Changing a minibinder against a Vibrio DUF218 domain-containing protein

Target sequence: MNKREIESITQVVFPTHQDEFQHAEVLVVLGSYKATQYKMPTAVRLYKEKKVSKLLLSGGNLAIDQKPEFESMKEYALDNGVPDSDIILERHAKNTVENAQYSSEIIVESEIAKRSVAILTTAFHIKRAKYLFKMLYLNIWNFTVTL

Starting binder sequence: MKKEYTAKELLENLPELLEIGDDFGILLERQPEYSEKSFKKVIKKLDKKYGLSDNVKKVLRSGFKKNPFKPTIYYFN

Modelled complex:
Amino acid sequence: MNKREIESITQVVFPTHQDEFQHAEVLVVLGSYKATQYKMPTAVRLYKEKKVSKLLLSGGNLAIDQKPEFESMKEYALDNGVPDSDIILERHAKNTVENAQYSSEIIVESEIAKRSVAILTTAFHIKRAKYLFKMLYLNIWNFTVTL
Amino acid sequence: MKKEYTAKELLENLPELLEIGDDFGILLERQPEYSEKSFKKVIKKLDKKYGLSDNVKKVLRSGFKKNPFKPTIYYFN
């Protein structure tokens, strides 16, 4: 592959992107080893700015503090003024595919009728999260409606 | 991903490439530092797990150069 092809594919796998939006009903925060460092300050800021109504904290792997990712992120959110009633947990995901699948299932079960969802992650994951959530939303809704 | 894919073939096999990219980010975040030493350790581990062609390694190095731990946001609607 030449340099241009490498850069094009790199942008697909590791996109540099931030969507602009007025409000999302749910912000899905994809857990990671250092999510309290790289993600949670932005999540709390968006909540306090009223850009998101609830935080869905997703991830079951151990974080740097040796707690499950969802627990570390929840403690950060509570310590920074997000009430427990605005926090939703997805405790089991071991990878980005499971983050997308389990978070989508929780969103559907909670009957968030408007599909205004934002995903917070790092540049390594945003294209994958976008692609996978879109595929899972289409499959969940199409399957439920058709069958 | 042992097979040496062209650029078009990589895009046709995007789900597998995205999984390798996801694991790359996960393993790199766990390293004590963001360095060439850490990159080489992560590549060796991924090559053992998935089999990495030269083109896939070039994509991962290109991603490494972008310093990818800045927060990113995607909006569905």
């Amino acid at each position: 592959m030449n340099k241009r092809e490498i850069e094009s594919i790199t942008q697909v796998v590791f996109p540099t992107h931030q969507d602009e939006f007025q409000h999302a009903e749910v912000l899905v925060v994809l857990g990671s080893y250092k999510a309290t460092q790289y993600k949670m300050p932005t999540a709390v800021r968006l909540y306090k700015e009223k850009k998101v109504s609830k935080l869905l904290l997703s991830g079951g792997n151990l974080a740097i503090d040796q707690k499950p990712e969802f627990e570390s992120m929840k403690e950060y959110a509570l310590d920074n003024g997000v009430p427990d009633s605005d926090i939703i947990l997805e405790r089991h995901a071991k990878n980005t595919v499971e983050n997308a699948q389990y978070s989508s299932e929780i969103i559907v079960e909670s009957e968030i009728a408007k599909r205004s969802v934002a995903i917070l992650t790092t540049a390594f994951h945003i294209k994958r999260a976008k692609y996978l959530f879109k595929m899972l939303y289409l499959n969940i809704w199409n399957f439920t409606v058709t069958l | 991903m042992k097979k040496e894919y062209t650029a078009k073939e990589l895009l046709e096999n995007l789900p597998e490439l995205l999984e390798i990219g996801d694991d790359f980010g996960i393993l790199l975040e766990r390293q004590p530092e963001y360095s060439e030493k850490s990159f080489k350790k992560v590549i060796k581990k991924l090559d053992k797990k998935y089999g990495l062609s030269d083109n896939v390694k070039k994509v991962l190095r290109s991603g490494f150069k972008k310093n990818p731990f800045k927060p990113t946001i995607y909006y569905f609607n």

All structures here were predicted, and each effect came from comparing computed interfaces, not from measurement.

1. The starting binder was the first template, the design on which changes were made. It received L18K/R30L in helix 1, where L18 lay against target V13 and hydrogen-bonded through its backbone to target R128, and R30 touched target Y33. The pair seemed to leave predicted affinity intact. L30 still met Y33, while K18 lost the leucine's contacts and sat near the like charge of target K127. The template was kept.

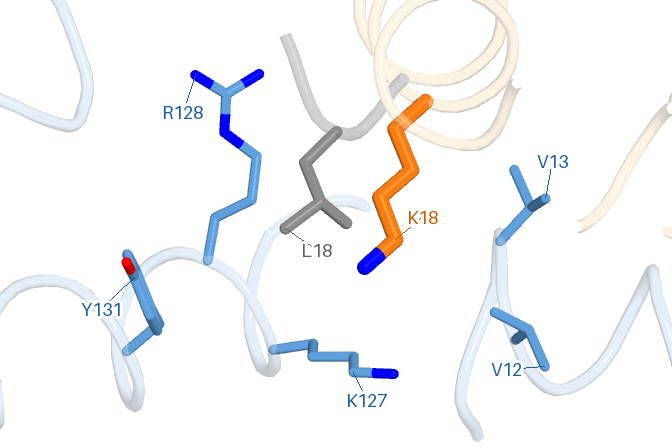
L18K beside target V13, K127 and R128, with the old side chain gray, the new one orange and target residues blue. These views use one predicted model apiece and draw its polar contacts as dashes; some don't hold up in repeat predictions, and the text doesn't count them.

2. L11Q/F24V/N55V/L60F altered binder helices 1 and 3. L11 had touched target I9, F24 target F14 and F124, N55 target M1, and L60 target F14. Predicted affinity diminished versus the template. Q11 found no lasting partner, V24 reached only F124, and V55 lost a hydrogen bond to M1, although F60 still met F14. Thinner hydrophobic packing may have contributed.

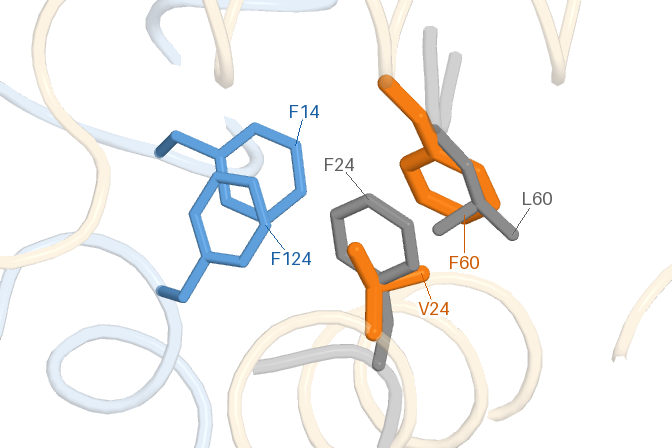
F24V and L60F with target F14 and F124.

3. P71L replaced the proline opening the binder's strand, which rested on target T42 and bonded through its backbone to target Q18. On this prediction, the change would make binding much weaker. The mutant could not be placed reliably on the target. Proline restricts backbone rotation, so it may have held the strand in position for pairing.

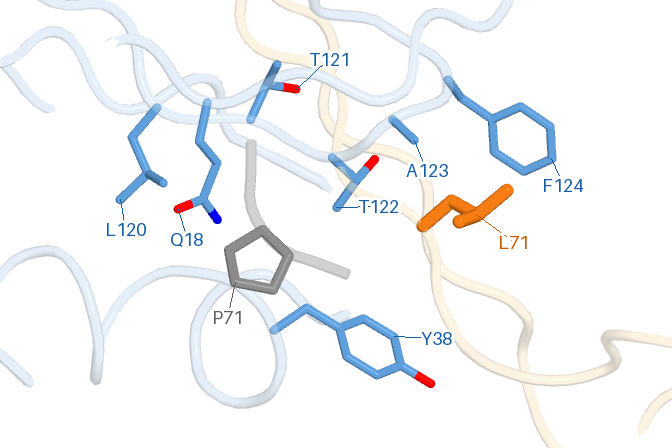
P71L overlaid on the template's pose, near target Q18, Y38 and L120 through F124.

4. Y74E changed a strand residue that paired with the backbone of target I119 and lay against target I126 and K130. The variant showed better predicted binding and became the template. E74 preserved those contacts and added a salt bridge to K130. That attraction probably outweighed any repulsion from nearby target D19.

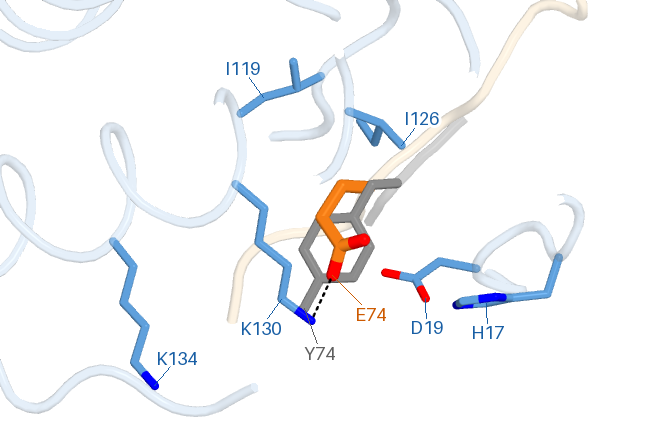
Y74E among target D19, I119, I126 and K130.

5. Y5N/K66Y/P68E/F76Y came next. Binder Y5 grazed target M1, K66 touched target T10, P68 met target F14 and the A123–F124 backbone, and F76 bonded to target V117 while lying against I119, K130, F133 and K134. The set seemed to leave modelled affinity intact and was not adopted. N5, Y66 and E68 made only glancing contact, while Y76 kept V117 and I119 and bonded to the K130 backbone. New contacts elsewhere may have offset the losses.

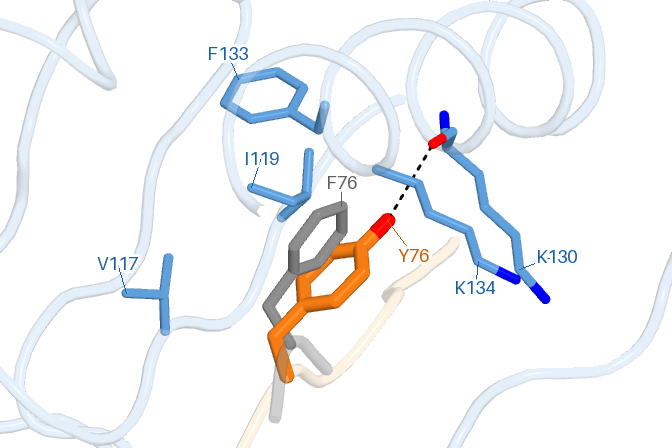
F76Y with target V117, I119, K130, F133 and K134.

6. In G25M/R30K/K58V/E74R, binder G25 had brushed target F124, R30 touched target Y33, K58 touched target I6, and E74 formed the salt bridge to target K130. Predicted affinity fell far below the template's, and no dependable complex emerged. Placing a positive arginine beside K130 was a plausible cause, though the other changes could have contributed.

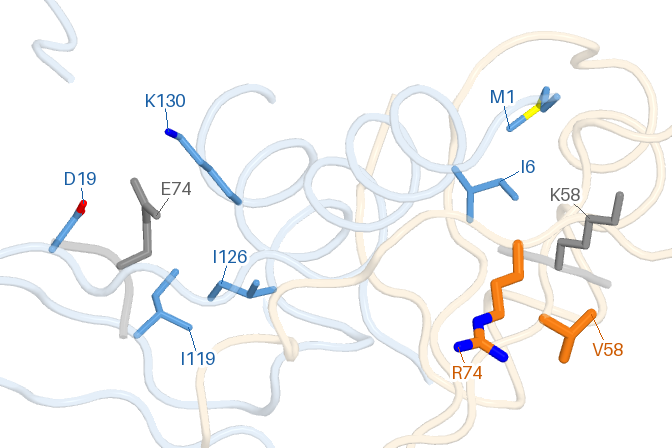
E74R and K58V overlaid on the template's pose, with target I6, D19, I126 and K130.

7. G21L/I26W/K58V/F69H changed binder G21, which skimmed target V13, F14 and F124; I26, on target F124; K58, on target I6; and F69, on target Y38 and F124. On this prediction, binding would be weaker. L21 and W26 gained packing, and V58 and H69 kept their partners, but binder L14, L17 and L60 lost their hold on target V12, V13 and F14. The added bulk may have displaced these neighbours.

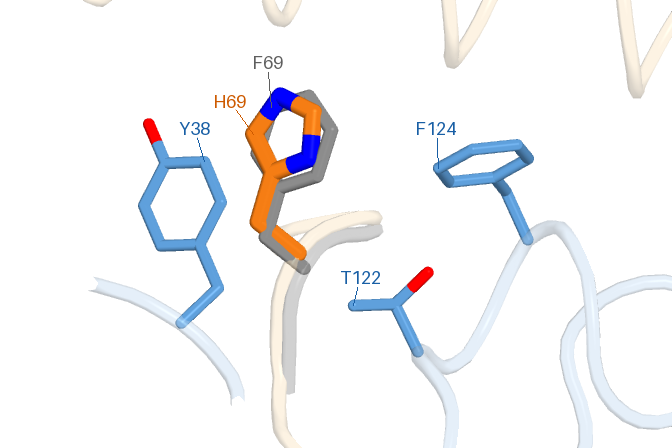
F69H with target Y38, T122 and F124.

8. F76P changed the residue just beyond the binder's strand, which hydrogen-bonded to the backbone of target V117 and packed against target I119, K130, F133 and K134. The variant showed poorer predicted binding. P76 kept only I119 and F133. Proline has no backbone NH to donate, which likely explained the lost bond to V117 and, with the reduced packing, the decline.

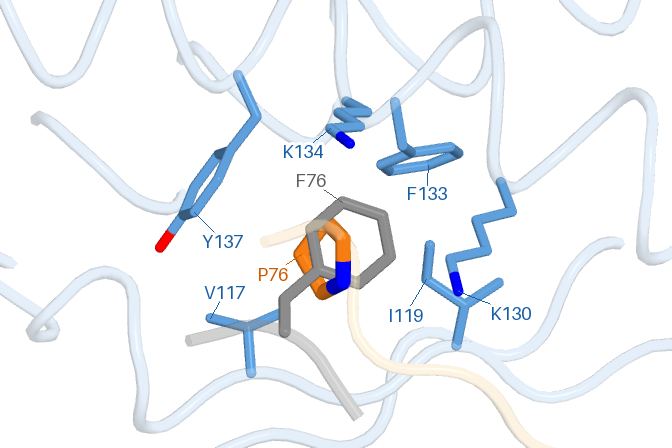
P76 replacing F76 near target V117, I119 and F133.

9. G21A/F76I revisited binder G21, marginally in contact with target V13, F14 and F124, and F76, set against target I119 and F133. The pair seemed to enhance predicted affinity and became the template. A21 packed on target F14, while I76 kept the backbone bond to target V117 and extended its packing to V117 and Y137. Alanine favors helices and isoleucine suits extended backbones, so either change could have helped.

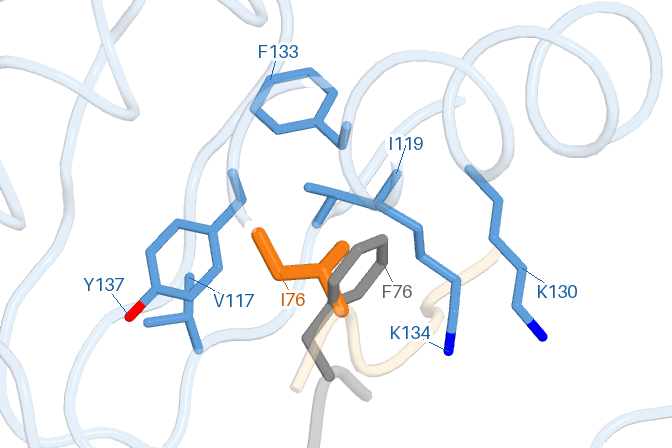
F76I among target V117, I119, F133, K134 and Y137.

10. G25S/N67H/T72Q/E74Y followed. Binder G25 and N67 grazed target F124 and A123 respectively, T72 paired with target T121 and touched Q18 and I126, and E74 bridged to target K130. Predicted affinity diminished versus the template. S25 met F124, H67 had no stable contact, and Q72 reached target T16 and H17. Y74 gave up the salt bridge, a likely cost given the effect of Y74E alone.

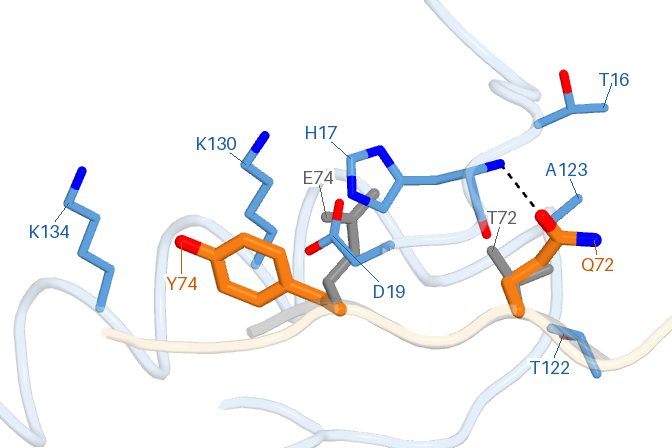
T72Q and E74Y with target T16, H17, A123 and K130.

11. In L14I/S62N/T72Q/Y75F, binder L14 had touched target V12, S62 bonded to target T10, T72 bonded to the backbones of target T121 and A123, and Y75 to those of target Q22 and H23. On this prediction, the set would make binding weaker. I14 kept V12 and N62 added a bond to target E7, but Q72 lost the A123 bond and F75 those to Q22 and H23. Removing the tyrosine hydroxyl may have mattered, though it was not tested alone.

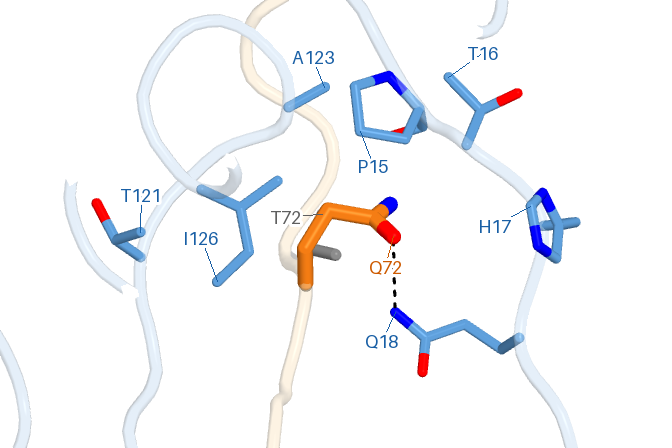
T72Q near target T16, T121, A123 and I126.

12. A21Y/F24L altered binder helix 1, where A21 touched target F14 and F24 had no consistent partner in this template. The variant showed much poorer predicted binding. Y21 spread over target V13, F14 and F124, and L24 met F124, yet binder L60 lost F14. The mutant containing G21L had lost that same contact, suggesting that a large residue at 21 crowded the site.

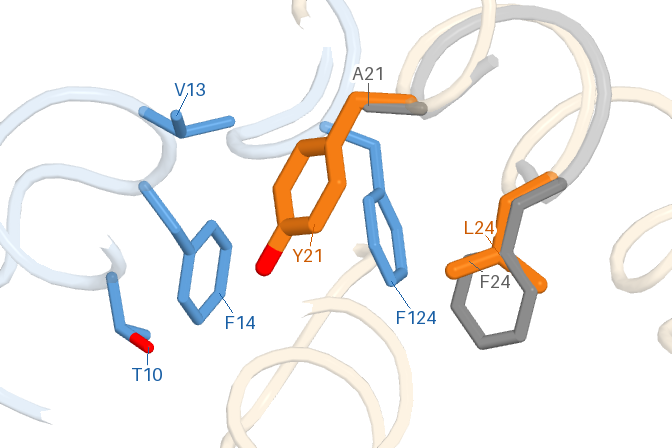
A21Y and F24L with target V13, F14 and F124.

13. K66R/T72V changed binder K66, at the end of helix 3 against target T10, and T72, which bonded to the backbones of target T121 and A123. The pair seemed to leave computed affinity intact, and the template stayed. R66 added contacts with target Q11 and T16. V72 lost the A123 bond but kept the T121 pairing and packed on target A123 and I126, perhaps an even trade.

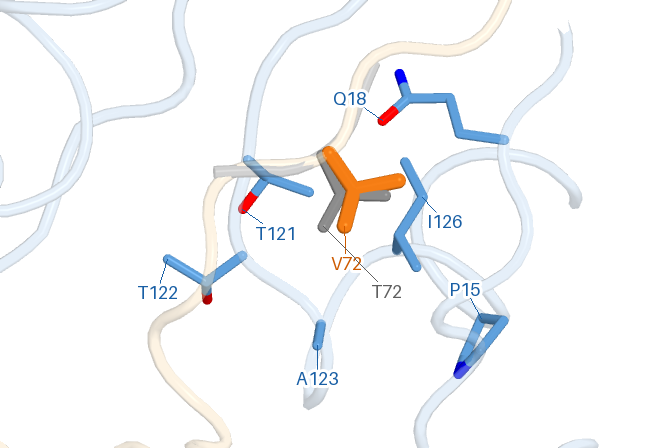
T72V with target T121, A123 and I126.

14. L14F/E29R/K70Q/P71R involved binder L14, on target V12; E29, hydrogen-bonded to target S32 and the Y33–K34 backbone; K70, paired with target A123; and P71, on target T42. Predicted affinity dropped sharply from the template's. The mutant had no credible placement. Losing P71 might have sufficed, judging by P71L, and arginine at 29 could not accept hydrogen bonds as glutamate did.

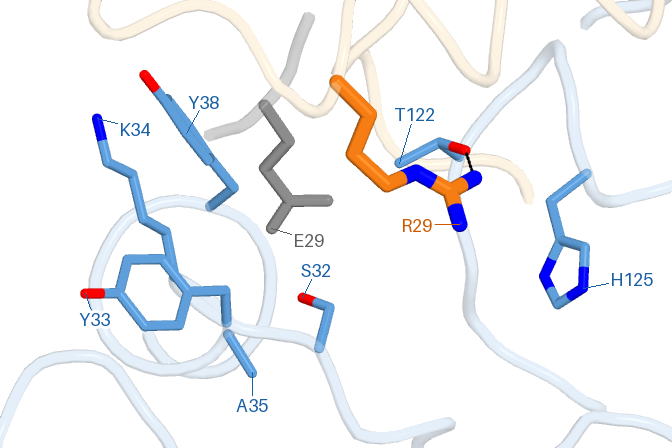
E29R near target S32, Y33, K34 and Y38.

15. A7H/K58F/Y75L/N77Q changed two helix positions and the binder's tail. A7 had touched target M1 and E5, K58 target I6, and Y75 target F21 through H23 and A118, while N77 bonded to target R115, V117 and Y137. On this prediction, binding would be far weaker. H7 and F58 kept their partners, but L75 retained only A118 and Q77 merely brushed target K134. The loosened tail was the likeliest reason.

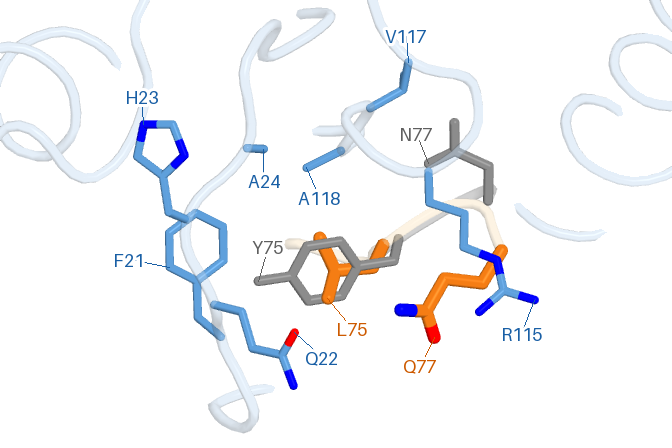
Y75L and N77Q with target F21, Q22, H23, R115, V117 and A118.

16. T72V was made alone, at the strand position that bonded to target T121 and A123 and touched target Q18 and I126. The variant showed essentially unchanged predicted binding and was not kept. V72 preserved the T121 pairing and packed on A123 and I126. Valine shares threonine's branched shape, which apparently mattered more than the hydroxyl.

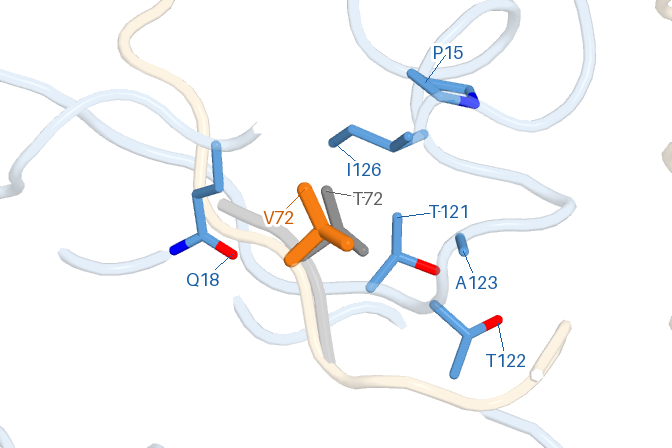
T72V beside target Q18, T121, A123 and I126.

17. Q31K/I43M/K70R/T72V combined that change with others. Binder Q31 had bonded through its backbone to target K34, I43 in helix 2 made no regular target contact, and K70 and T72 paired with target A123 and T121. The set seemed to enhance predicted affinity and became the template. The backbone bonds persisted, and M43 remained off the interface. R70 added bonds to the backbones of target F14 and P15 and packed on T16, a possible but unproven source of the gain.

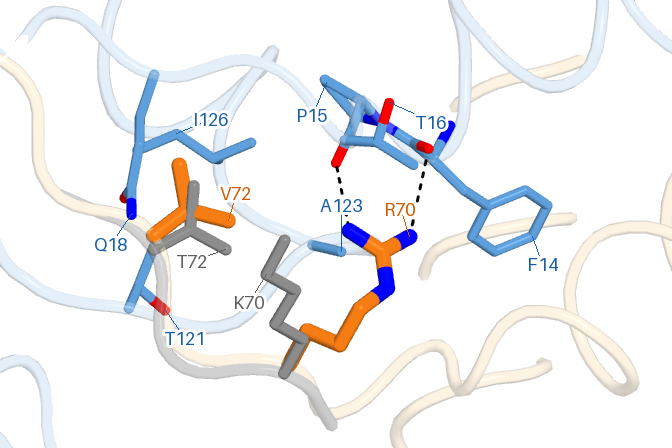
T72V and K70R with target F14, P15, T16, T121 and A123.

18. R70I replaced the binder's loop arginine, which bonded to target F14, P15 and A123 and touched T16. Predicted affinity was retained, and the template stood. I70 lost the F14 and P15 bonds but kept the T16 packing and the A123 backbone pairing. The arginine's extra bonds therefore appeared dispensable.

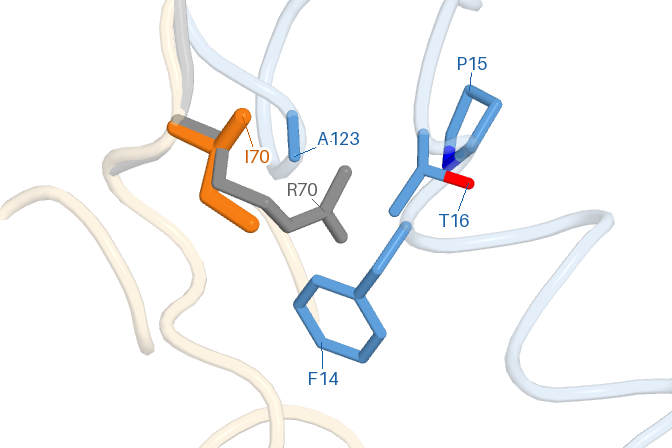
R70I with target F14, P15, T16 and A123.

19. R70K restored lysine where the binder's arginine reached target F14, P15, T16 and A123. On this prediction, binding would be no different, so R70 stayed. K70 bonded to T16 and still paired with A123. With this reversal and T72V each about neutral, the gain in mutant 17 may have come from Q31K, I43M or several small effects together; the contacts did not explain it.

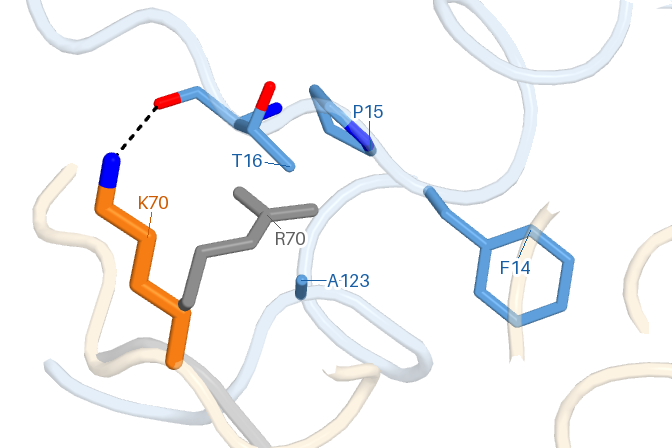
R70K with target F14, P15, T16 and A123.

The best design was mutant 17, carrying G21A/Q31K/I43M/K70R/T72V/Y74E/F76I. Its interface was modelled with confidence, and its predicted binding was far better than the starting binder's.

Final binder sequence: MKKEYTAKELLENLPELLEIADDFGILLERKPEYSEKSFKKVMKKLDKKYGLSDNVKKVLRSGFKKNPFRPVIEYIN

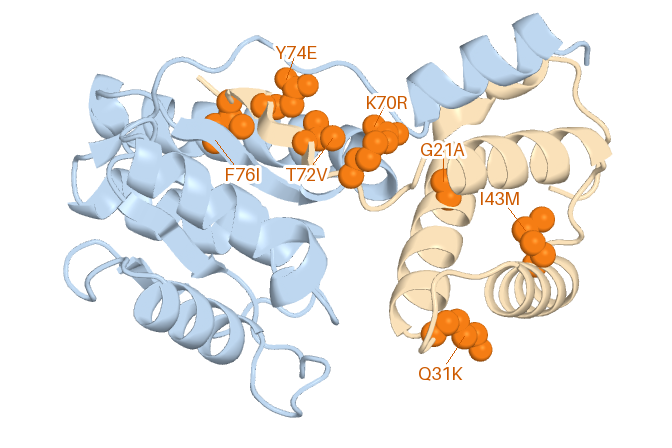
The final complex, with the target pale blue, the binder pale orange and side chains that differ from the start as orange spheres.

For this target, the predictions favored a binder whose residues 70 to 77 ran along target V117 to A123, held by backbone hydrogen bonds. Single changes supported proline at binder position 71, glutamate at 74 facing target K130, either threonine or valine at 72, and arginine, lysine or isoleucine at 70. Position 76 seemed to need a backbone NH and a largely hydrophobic side chain, with isoleucine in the best design. Combined changes gave less certain support for Y75 and N77 on the target's loops, and for E29 beside target S32 to K34.

The binder's helices supplied the other main contact, with L10, L11, L14, L17, L18, V59 and L60 covering target M1, I9, V12, V13 and F14, and with a small residue favored at 21. The predictions argued against replacing P71 or putting proline at 76, and more tentatively against positive charge at 29 or 74, glutamine at 72, and bulk at 21, even where it added contacts.